The target was a Type II toxin-antitoxin system RelE/ParE family toxin from Paenibacillus: MAEIIFYYTVKGNSEVDDFLQLLDDKAVCGDMKAEKHLEDIDYTFQRVEDGMPHSRPLRGGLYELRPGRLRILYFRWQGKLVLLTVFQKSTQ

The starting binder was a nanobody (VHH): EVQLVESGGGVVQPGRSLRLSCAASGFTITGYYMHWVRQAPGKGLEWIGNINRGGNANYNPSLKSLVTISRDDSTNTLYLQMNSLRAEDTAIYYCARSLRKVPPSNSYFSSWGKGTLVTVSS

Co-folded model of the target and the binder:
């Protein structure tokens, strides 16, 4: 069973949590791209929790989740996926 | 498998307090907004409140003085404390998870508990 947790700095900041809050704020205001991103992330999280993630290994023990055009970097720790950062894949 | 199991419901007298539990498995509750929602007989769903990923609770203003939402990260469990219970608090109480701070009325609540019944009766 693969569980998702967020990386937090000692000050309590998480880049992934901050991004999710930004998307949620935009979606509340009617931003359809933000709503699509949230749907893609939700689906991707459900796949991780079901043990069938769409992920790709990177260097140094890092992995990449691929929610739509977004990429979420993570590493594995004690059977969990520790989410580090998120960015949008370039169109080119 | 993602599961949410509510417990702690039952028959209580008016004016008493009750604490409900929601045991989560298959996911870590700190990755989501965790919500409490209730449904009184013959009525629609009423949002009680949530707790965000950072552990801060938000409440339906009409219920704020009567309820407290908390969680225990080490046991992956969400709680609802209800005080000064009244007959109108009779309902099935559900917990749910979402990525968003507002509860959607559709597919974003794909992981709901089965509910626990609270009956406030003398």
């Amino acid at each position: 069973m693969a569980e998702i947790i967020f990386y937090y700095t000692v000050k309590g900041n998480s880049e992934v949590d901050d991004f999710l809050q930004l998307l949620d704020d935009k979606a509340v205001c009617g931003d359809m791209k933000a709503e699509k991103h949230l749907e893609d992330i939700d689906y991707t999280f459900q796949r991780v929790e079901d043990g069938m993630p769409h992920s790709r290994p990177l260097r140094g023990g890092l992995y990449e989740l691929r929610p739509g055009r977004l990429r979420i970097l993570y590493f594995r720790w004690q059977g969990k996926l520790v989410l580090l950062t998120v960015f949008q894949k370039s169109t080119q | 498998e993602v599961q949410l199991v509510e417990s702690g419901g039952g028959v209580v007298q008016p004016g008493r307090s009750l604490r409900l539990s929601c045991a989560a498995s298959g996911f870590t509750i700190t990755g989501y907004y965790m919500h409490w929602v209730r449904q009184a007989p013959g009525k629609g769903l009423e949002w009680i409140g949530n707790i965000n990923r950072g552990g801060n609770a938000n409440y339906n203003p009409s219920l704020k003085s009567l309820v407290t939402i908390s969680r225990d990260d080490s046991t992956n469990t969400l709680y609802l404390q209800m005080n000064s219970l009244r007959a109108e608090d009779t309902a099935i109480y559900y917990c749910a998870r979402s990525l968003r701070k507002v509860p959607p009325s559709n597919s974003y609540f794909s992981s709901w508990g089965k509910g626990t019944l609270v009956t406030v009766s003398s």

The site combined a hydrophobic patch (strand residues Ile4, Ile5 and Phe6, helical Leu20, Leu38, Ile41 and Phe45) with many acidic side chains. Binder Tyr32 and Leu99 rested on the patch, while Arg53, Arg97, Arg100 and Lys101 paired with target carboxylates. Residues are numbered sequentially along each chain, without an antibody scheme. All structures, and every gain or loss described, are computational estimates rather than measurements. The reference is the best design at each stage.

## Design 1

Replacing binder Gly31 with Leu and Arg100 with Asn lowered predicted affinity. The nanobody could not be placed reliably. Losing Arg100's salt bridges to target Asp24 and Glu35 may have contributed.

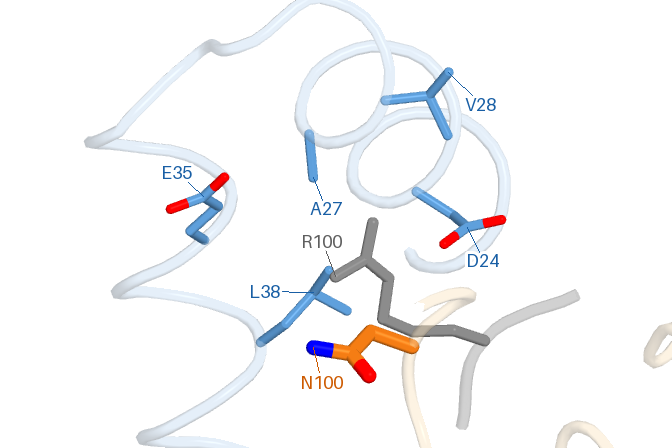
Arg100 to Asn (old side chain gray, new orange), with target Asp24, Glu35 and Leu38 (blue). The close-ups each come from a single predicted structure, whose polar contacts are dashed; a bond that most other predictions lack is treated as absent in the text.

## Design 2

Thr28 to Arg with Arg97 to Lys outperformed the reference in silico, and both were kept. Arg28 lay against target Glu3, giving up threonine's hydrogen bond to it and contact with Ile5. Lys97 preserved the salt bridge to target Glu49. Extra positive charge near Glu3 may have helped.

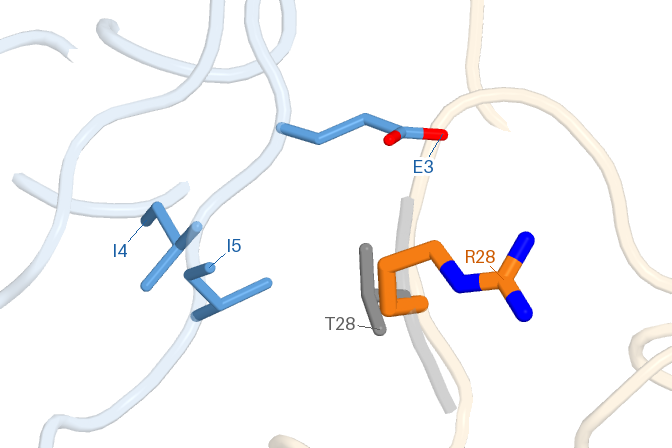
Thr28 to Arg, with target Glu3, Ile4 and Ile5.

## Design 3

Gly31 to Phe with Arg100 to Gly was predicted to be harmful. Phe31 covered target Ile4, Ile5, Phe6 and Phe45, but binder Tyr32 and Arg53 lost hydrophobic contacts, and Gly100 could form no salt bridges. These losses apparently outweighed the new packing.

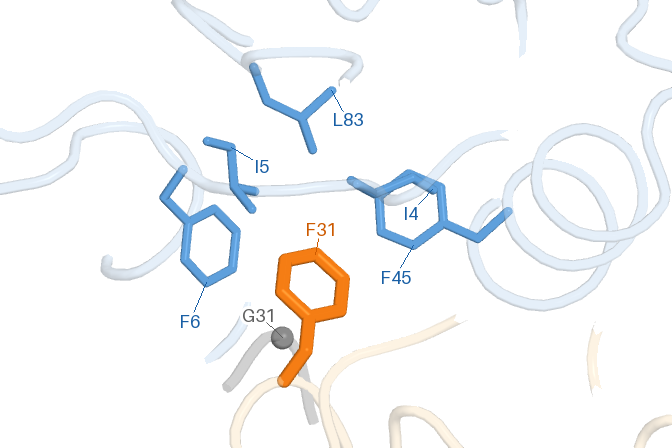
Gly31 to Phe, with target Ile4, Ile5, Phe6 and Phe45.

## Design 4

With Arg53 to Asn, Leu99 to Gln and Phe109 to Gln, predicted binding was sharply reduced. No dependable pose emerged. The replacements removed a charged partner for target Asp17 and a hydrophobic partner for Ile41 and Phe45, either of which could have mattered.

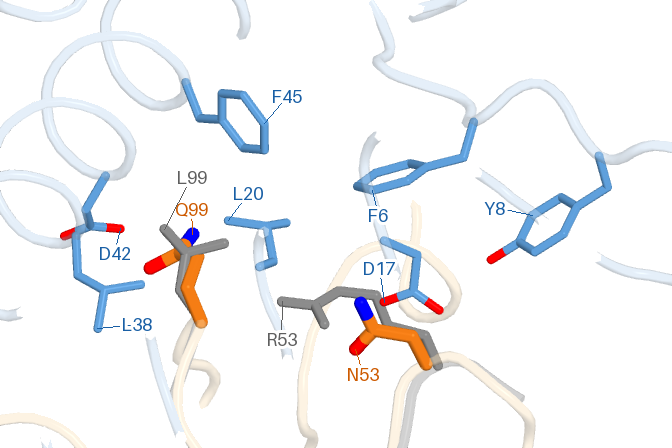
Leu99 to Gln and Arg53 to Asn, overlaid on the reference pose, with target Asp17, Leu20 and Phe45.

## Design 5

Gly31 to Leu, Tyr32 to Arg and Arg100 to His together underperformed in silico. Arg32 formed salt bridges with target Asp42 and Glu49 but lacked tyrosine's packing against Phe45. His100 hydrogen-bonded to target Glu35 without arginine's salt bridges, and Leu31 reached the hydrophobic patch. The whole pose shifted, obscuring individual effects.

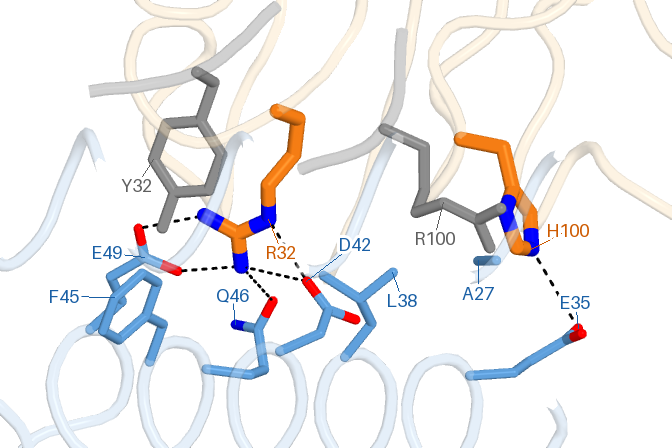
Tyr32 to Arg and Arg100 to His, with target Glu35, Asp42, Phe45 and Glu49.

## Design 6

Predicted affinity was lower with Gly31 to Ile, Leu99 to Phe and Arg100 to Tyr. All three made new packing contacts, with Phe99 extending to target Leu20 and Leu38. However, position 100 lost its salt bridges, and binder Arg53 switched from target Asp17 to Asp24. The added bulk seemingly did not compensate.

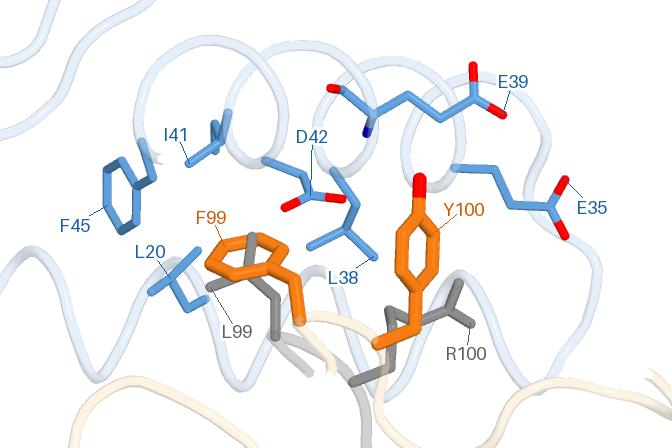
Leu99 to Phe and Arg100 to Tyr, with target Leu20, Leu38, Glu39 and Phe45.

## Design 7

Arg28 to Tyr with Phe109 to Leu was predicted to be highly damaging. The complex was too uncertain for contacts to explain why. In the reference, Arg28 had touched target Glu3, while Phe109 had no lasting target contact.

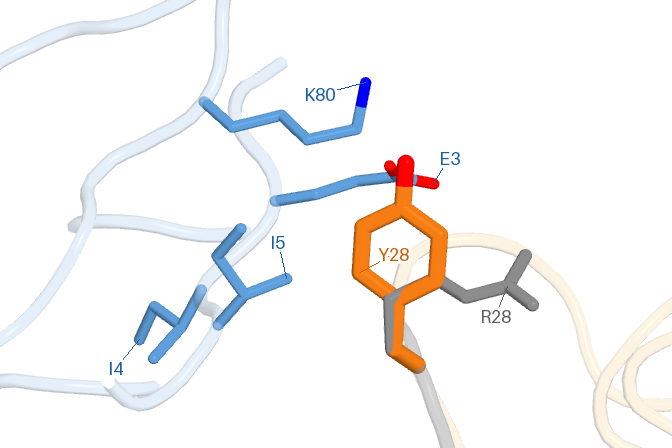
Arg28 to Tyr, overlaid on the reference pose, with target Glu3, Ile5 and Lys80.

## Design 8

Gly31 to Thr with Asn106 to Pro improved predicted binding and became the reference. Glycine had only grazed target Phe6. Threonine, with both a methyl and a hydroxyl, packed against Ile4 and Phe6 and hydrogen-bonded to the Ile4 backbone. Binder Leu99 also reached target Leu20, and Tyr108 gained a hydrogen bond to target Glu39. Pro106 made no persistent contact but may have stiffened CDR3.

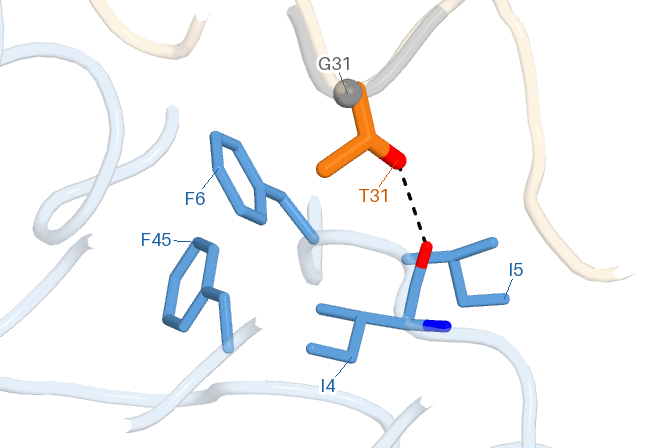
Gly31 to Thr, with target Ile4 and Phe6.

## Design 9

Predicted affinity was higher with Lys97 to Arg, Tyr108 to Asp and Phe109 to Tyr, and all three were carried forward. Arg97 kept the salt bridge to target Glu49, and Tyr109 had no stable target partner. Asp108 only brushed target Asp42 and lost the bond to Glu39, while Arg100 lost its bridge to target Asp24. These contacts did not explain the gain.

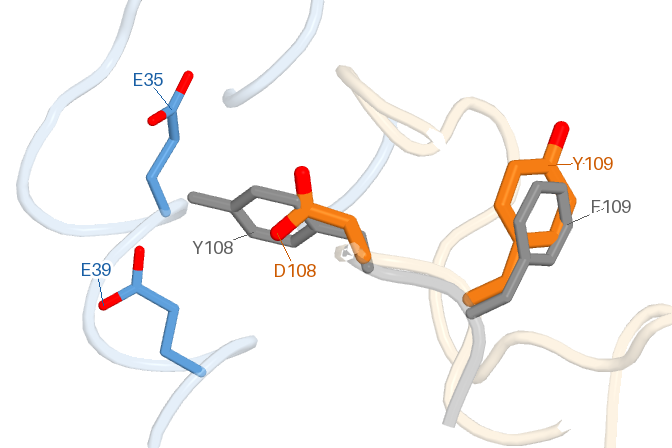
Tyr108 to Asp and Phe109 to Tyr, with target Glu35 and Glu39.

## Design 10

Thr31 to Asn with Ser110 to Arg underperformed the reference in silico. Asn31 retained the backbone hydrogen bond to target Ile4 but no longer packed against that residue. Arg110 gained salt bridges to target Glu49 and Asp50, yet binder Asp108 now sat near target Asp42. Lost packing and charge repulsion may have outweighed the new pairs.

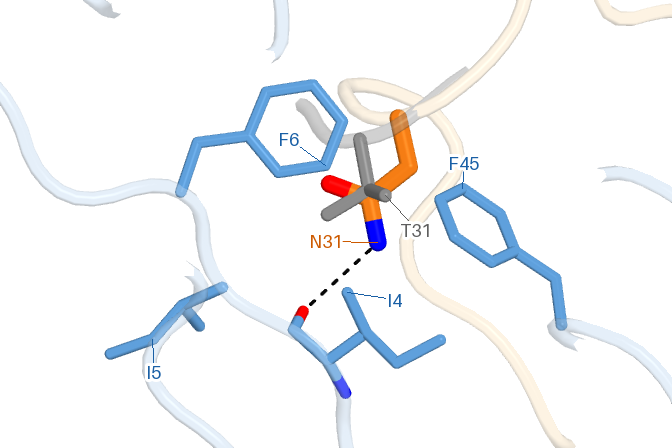
Thr31 to Asn, with target Ile4 and Phe6.

## Design 11

Tyr32 to Phe with Arg53 to Lys reduced predicted binding. Phe32 still met target Phe45 but lacked the hydroxyl that had bonded to Glu49. Lys53 still paired with target Asp17 but left Phe6 and Leu20. Each conservative replacement thus preserved only part of a dual polar and hydrophobic role.

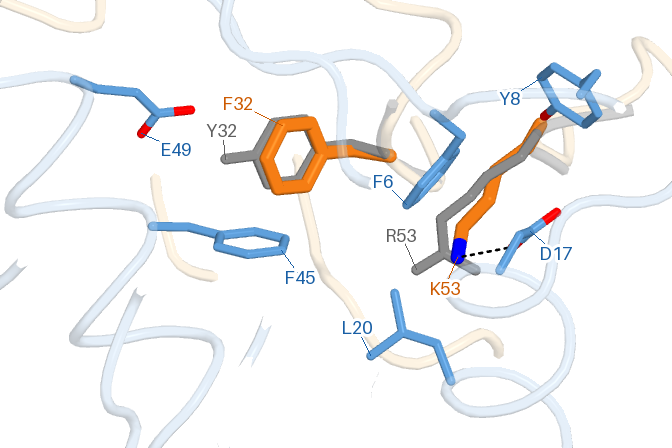
Arg53 to Lys and Tyr32 to Phe, with target Phe6, Asp17, Phe45 and Glu49.

## Design 12

Phe27 to Gln, Tyr32 to Asn and Arg53 to Phe gave much lower predicted affinity. Although Gln27 touched target Glu49, the short Asn32 lost both Phe45 and Glu49. Phe53 kept arginine's packing but could not pair ionically with target Asp17, and Thr31 lost its hydrogen bond. Several losses probably added up.

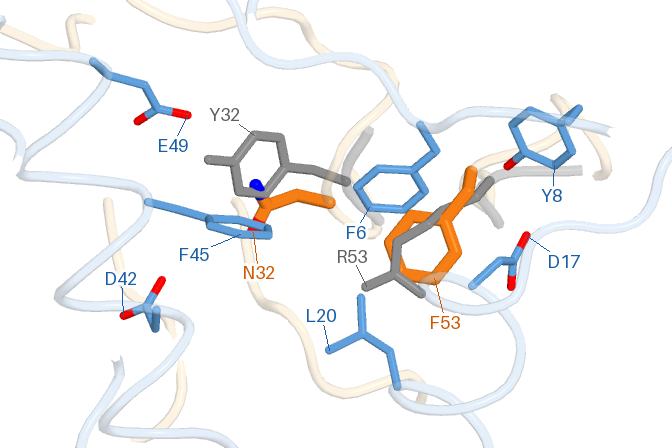
Arg53 to Phe and Tyr32 to Asn, with target Asp17, Asp42, Phe45 and Glu49.

## Design 13

Arg28 to Thr with Thr31 to Ile was predicted to be harmful. Thr28 hydrogen-bonded to target Glu3 but offered no complementary charge. Ile31 added contact with target Phe45 while forfeiting the bond to the Ile4 backbone, suggesting that packing alone was insufficient there.

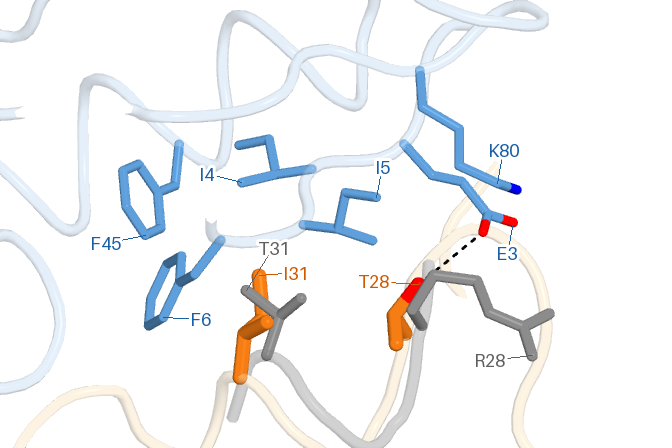
Thr31 to Ile and Arg28 to Thr, with target Glu3, Ile4 and Phe45.

## Design 14

Predicted binding was greatly reduced by Thr30 to Ser with Ser110 to Asp. Neither residue at position 30 engaged the target consistently. Asp110 leaned on target Gln46 and brought a negative charge close to Asp42, making repulsion a plausible cause.

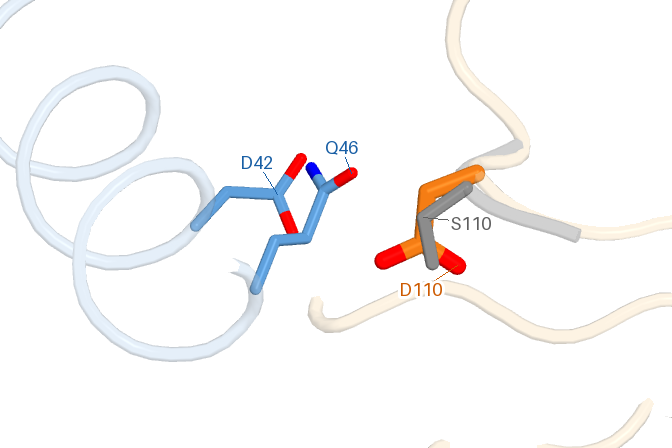
Ser110 to Asp, with target Asp42 and Gln46.

## Design 15

Gly26 to Lys with Thr31 to Trp underperformed by a wide margin in silico. Lys26 scarcely reached target Glu3. Trp31 spread over the target strand and hydrogen-bonded to Tyr8 instead of Ile4. Binder Arg28 lost its packing and Tyr32 its bond to target Glu49, perhaps because the large indole displaced CDR1.

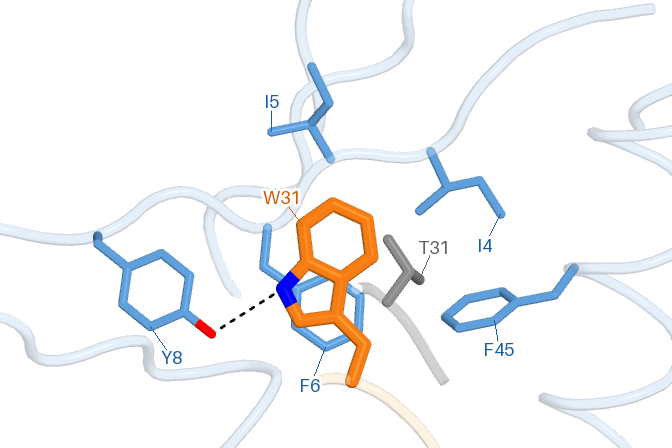
Thr31 to Trp, with target Ile4, Phe6 and Tyr8.

## Design 16

Arg28 to Tyr with Lys101 to Tyr was predicted to be very damaging. Tyr28 hydrogen-bonded to target Glu3 and added contact with Lys80. Tyr101 kept its backbone bond to target Asp24 but stopped packing there. Removing two positive charges facing an acidic surface may have been costly.

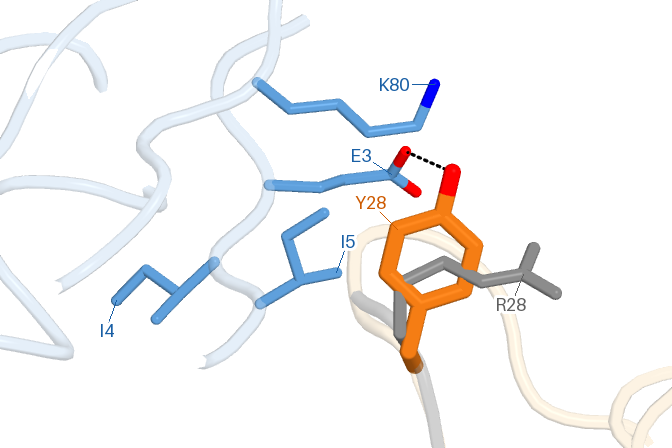
Arg28 to Tyr, with target Glu3, Ile5 and Lys80.

## Design 17

With Thr31 to Pro and Ser110 to Gly, predicted affinity was far lower. Pro31 retained target Phe6 but lost both interactions with Ile4, and Gly110 lacked even serine's faint contacts. Binder Leu99 also left target Leu20. Proline's rigidity and glycine's flexibility could each have disturbed a loop.

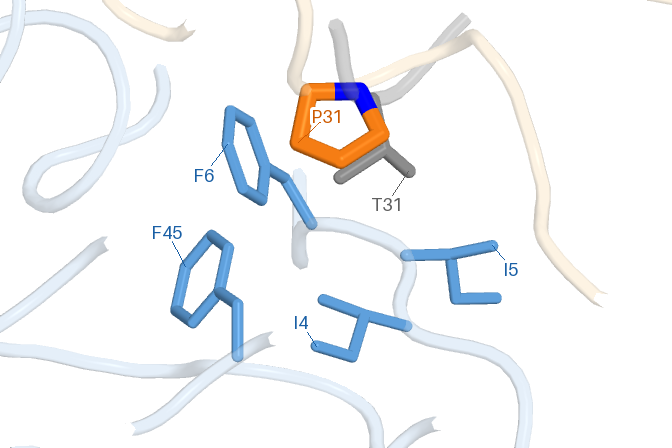
Thr31 to Pro, with target Ile4 and Phe6.

## Design 18

Arg28 to Met, Leu99 to Ala and Lys101 to Tyr strongly reduced predicted binding. No trustworthy pose was obtained. Alanine was probably too small to span target Leu20, Ile41 and Phe45, and two positive charges were lost as well.

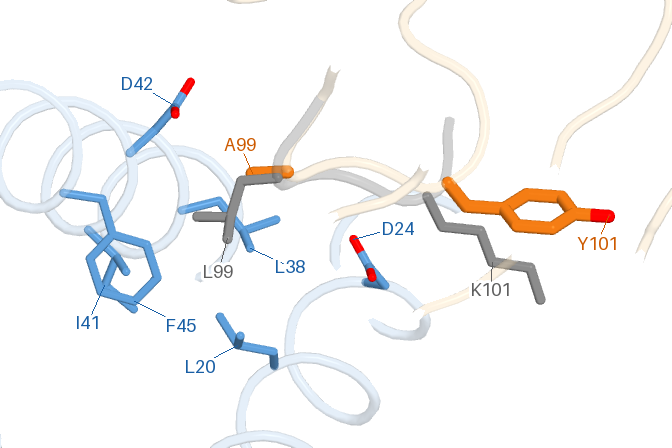
Leu99 to Ala and Lys101 to Tyr, overlaid on the reference pose, with target Leu20, Asp24, Ile41 and Phe45.

## What the predictions favored

Design 9 was the best overall, with a confidently modelled interface and much higher predicted affinity than the start. It carried Thr28 to Arg, Gly31 to Thr, Asn106 to Pro, Tyr108 to Asp and Phe109 to Tyr.

Its sequence was: EVQLVESGGGVVQPGRSLRLSCAASGFRITTYYMHWVRQAPGKGLEWIGNINRGGNANYNPSLKSLVTISRDDSTNTLYLQMNSLRAEDTAIYYCARSLRKVPPSPSDYSSWGKGTLVTVSS

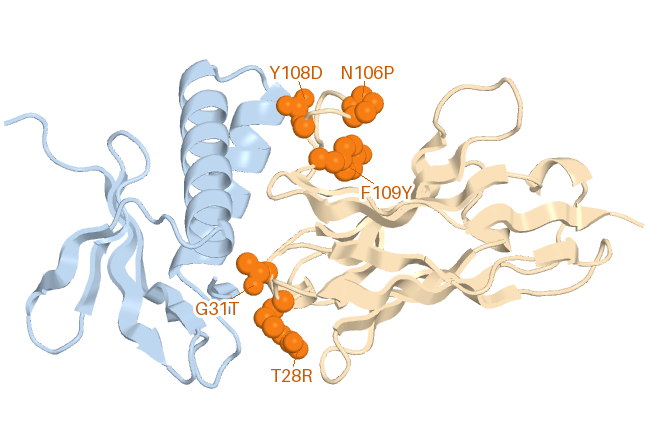
The final complex, with the target pale blue, the binder pale orange and side chains differing from the start as orange spheres.

Because replacements always came in groups, preferences at single positions remain inferences. The predictions favored binder side chains that combined packing with a polar interaction: a small Thr31 against target Ile4 and Phe6, Tyr32 linking target Phe45 and Glu49, and Arg53 pairing with target Asp17 while covering Phe6 and Leu20. They also favored an aliphatic Leu99 on the hydrophobic patch, and positive residues at binder positions 28, 97, 100 and 101, facing target Glu3, Glu49, Glu35 and Asp24 respectively.

The predictions argued against removing those charges, putting a bulky or purely hydrophobic residue at 31, making 99 small or polar, and placing an acid at 110. Additional contacts generally failed to raise predicted affinity when they came at the expense of these interactions.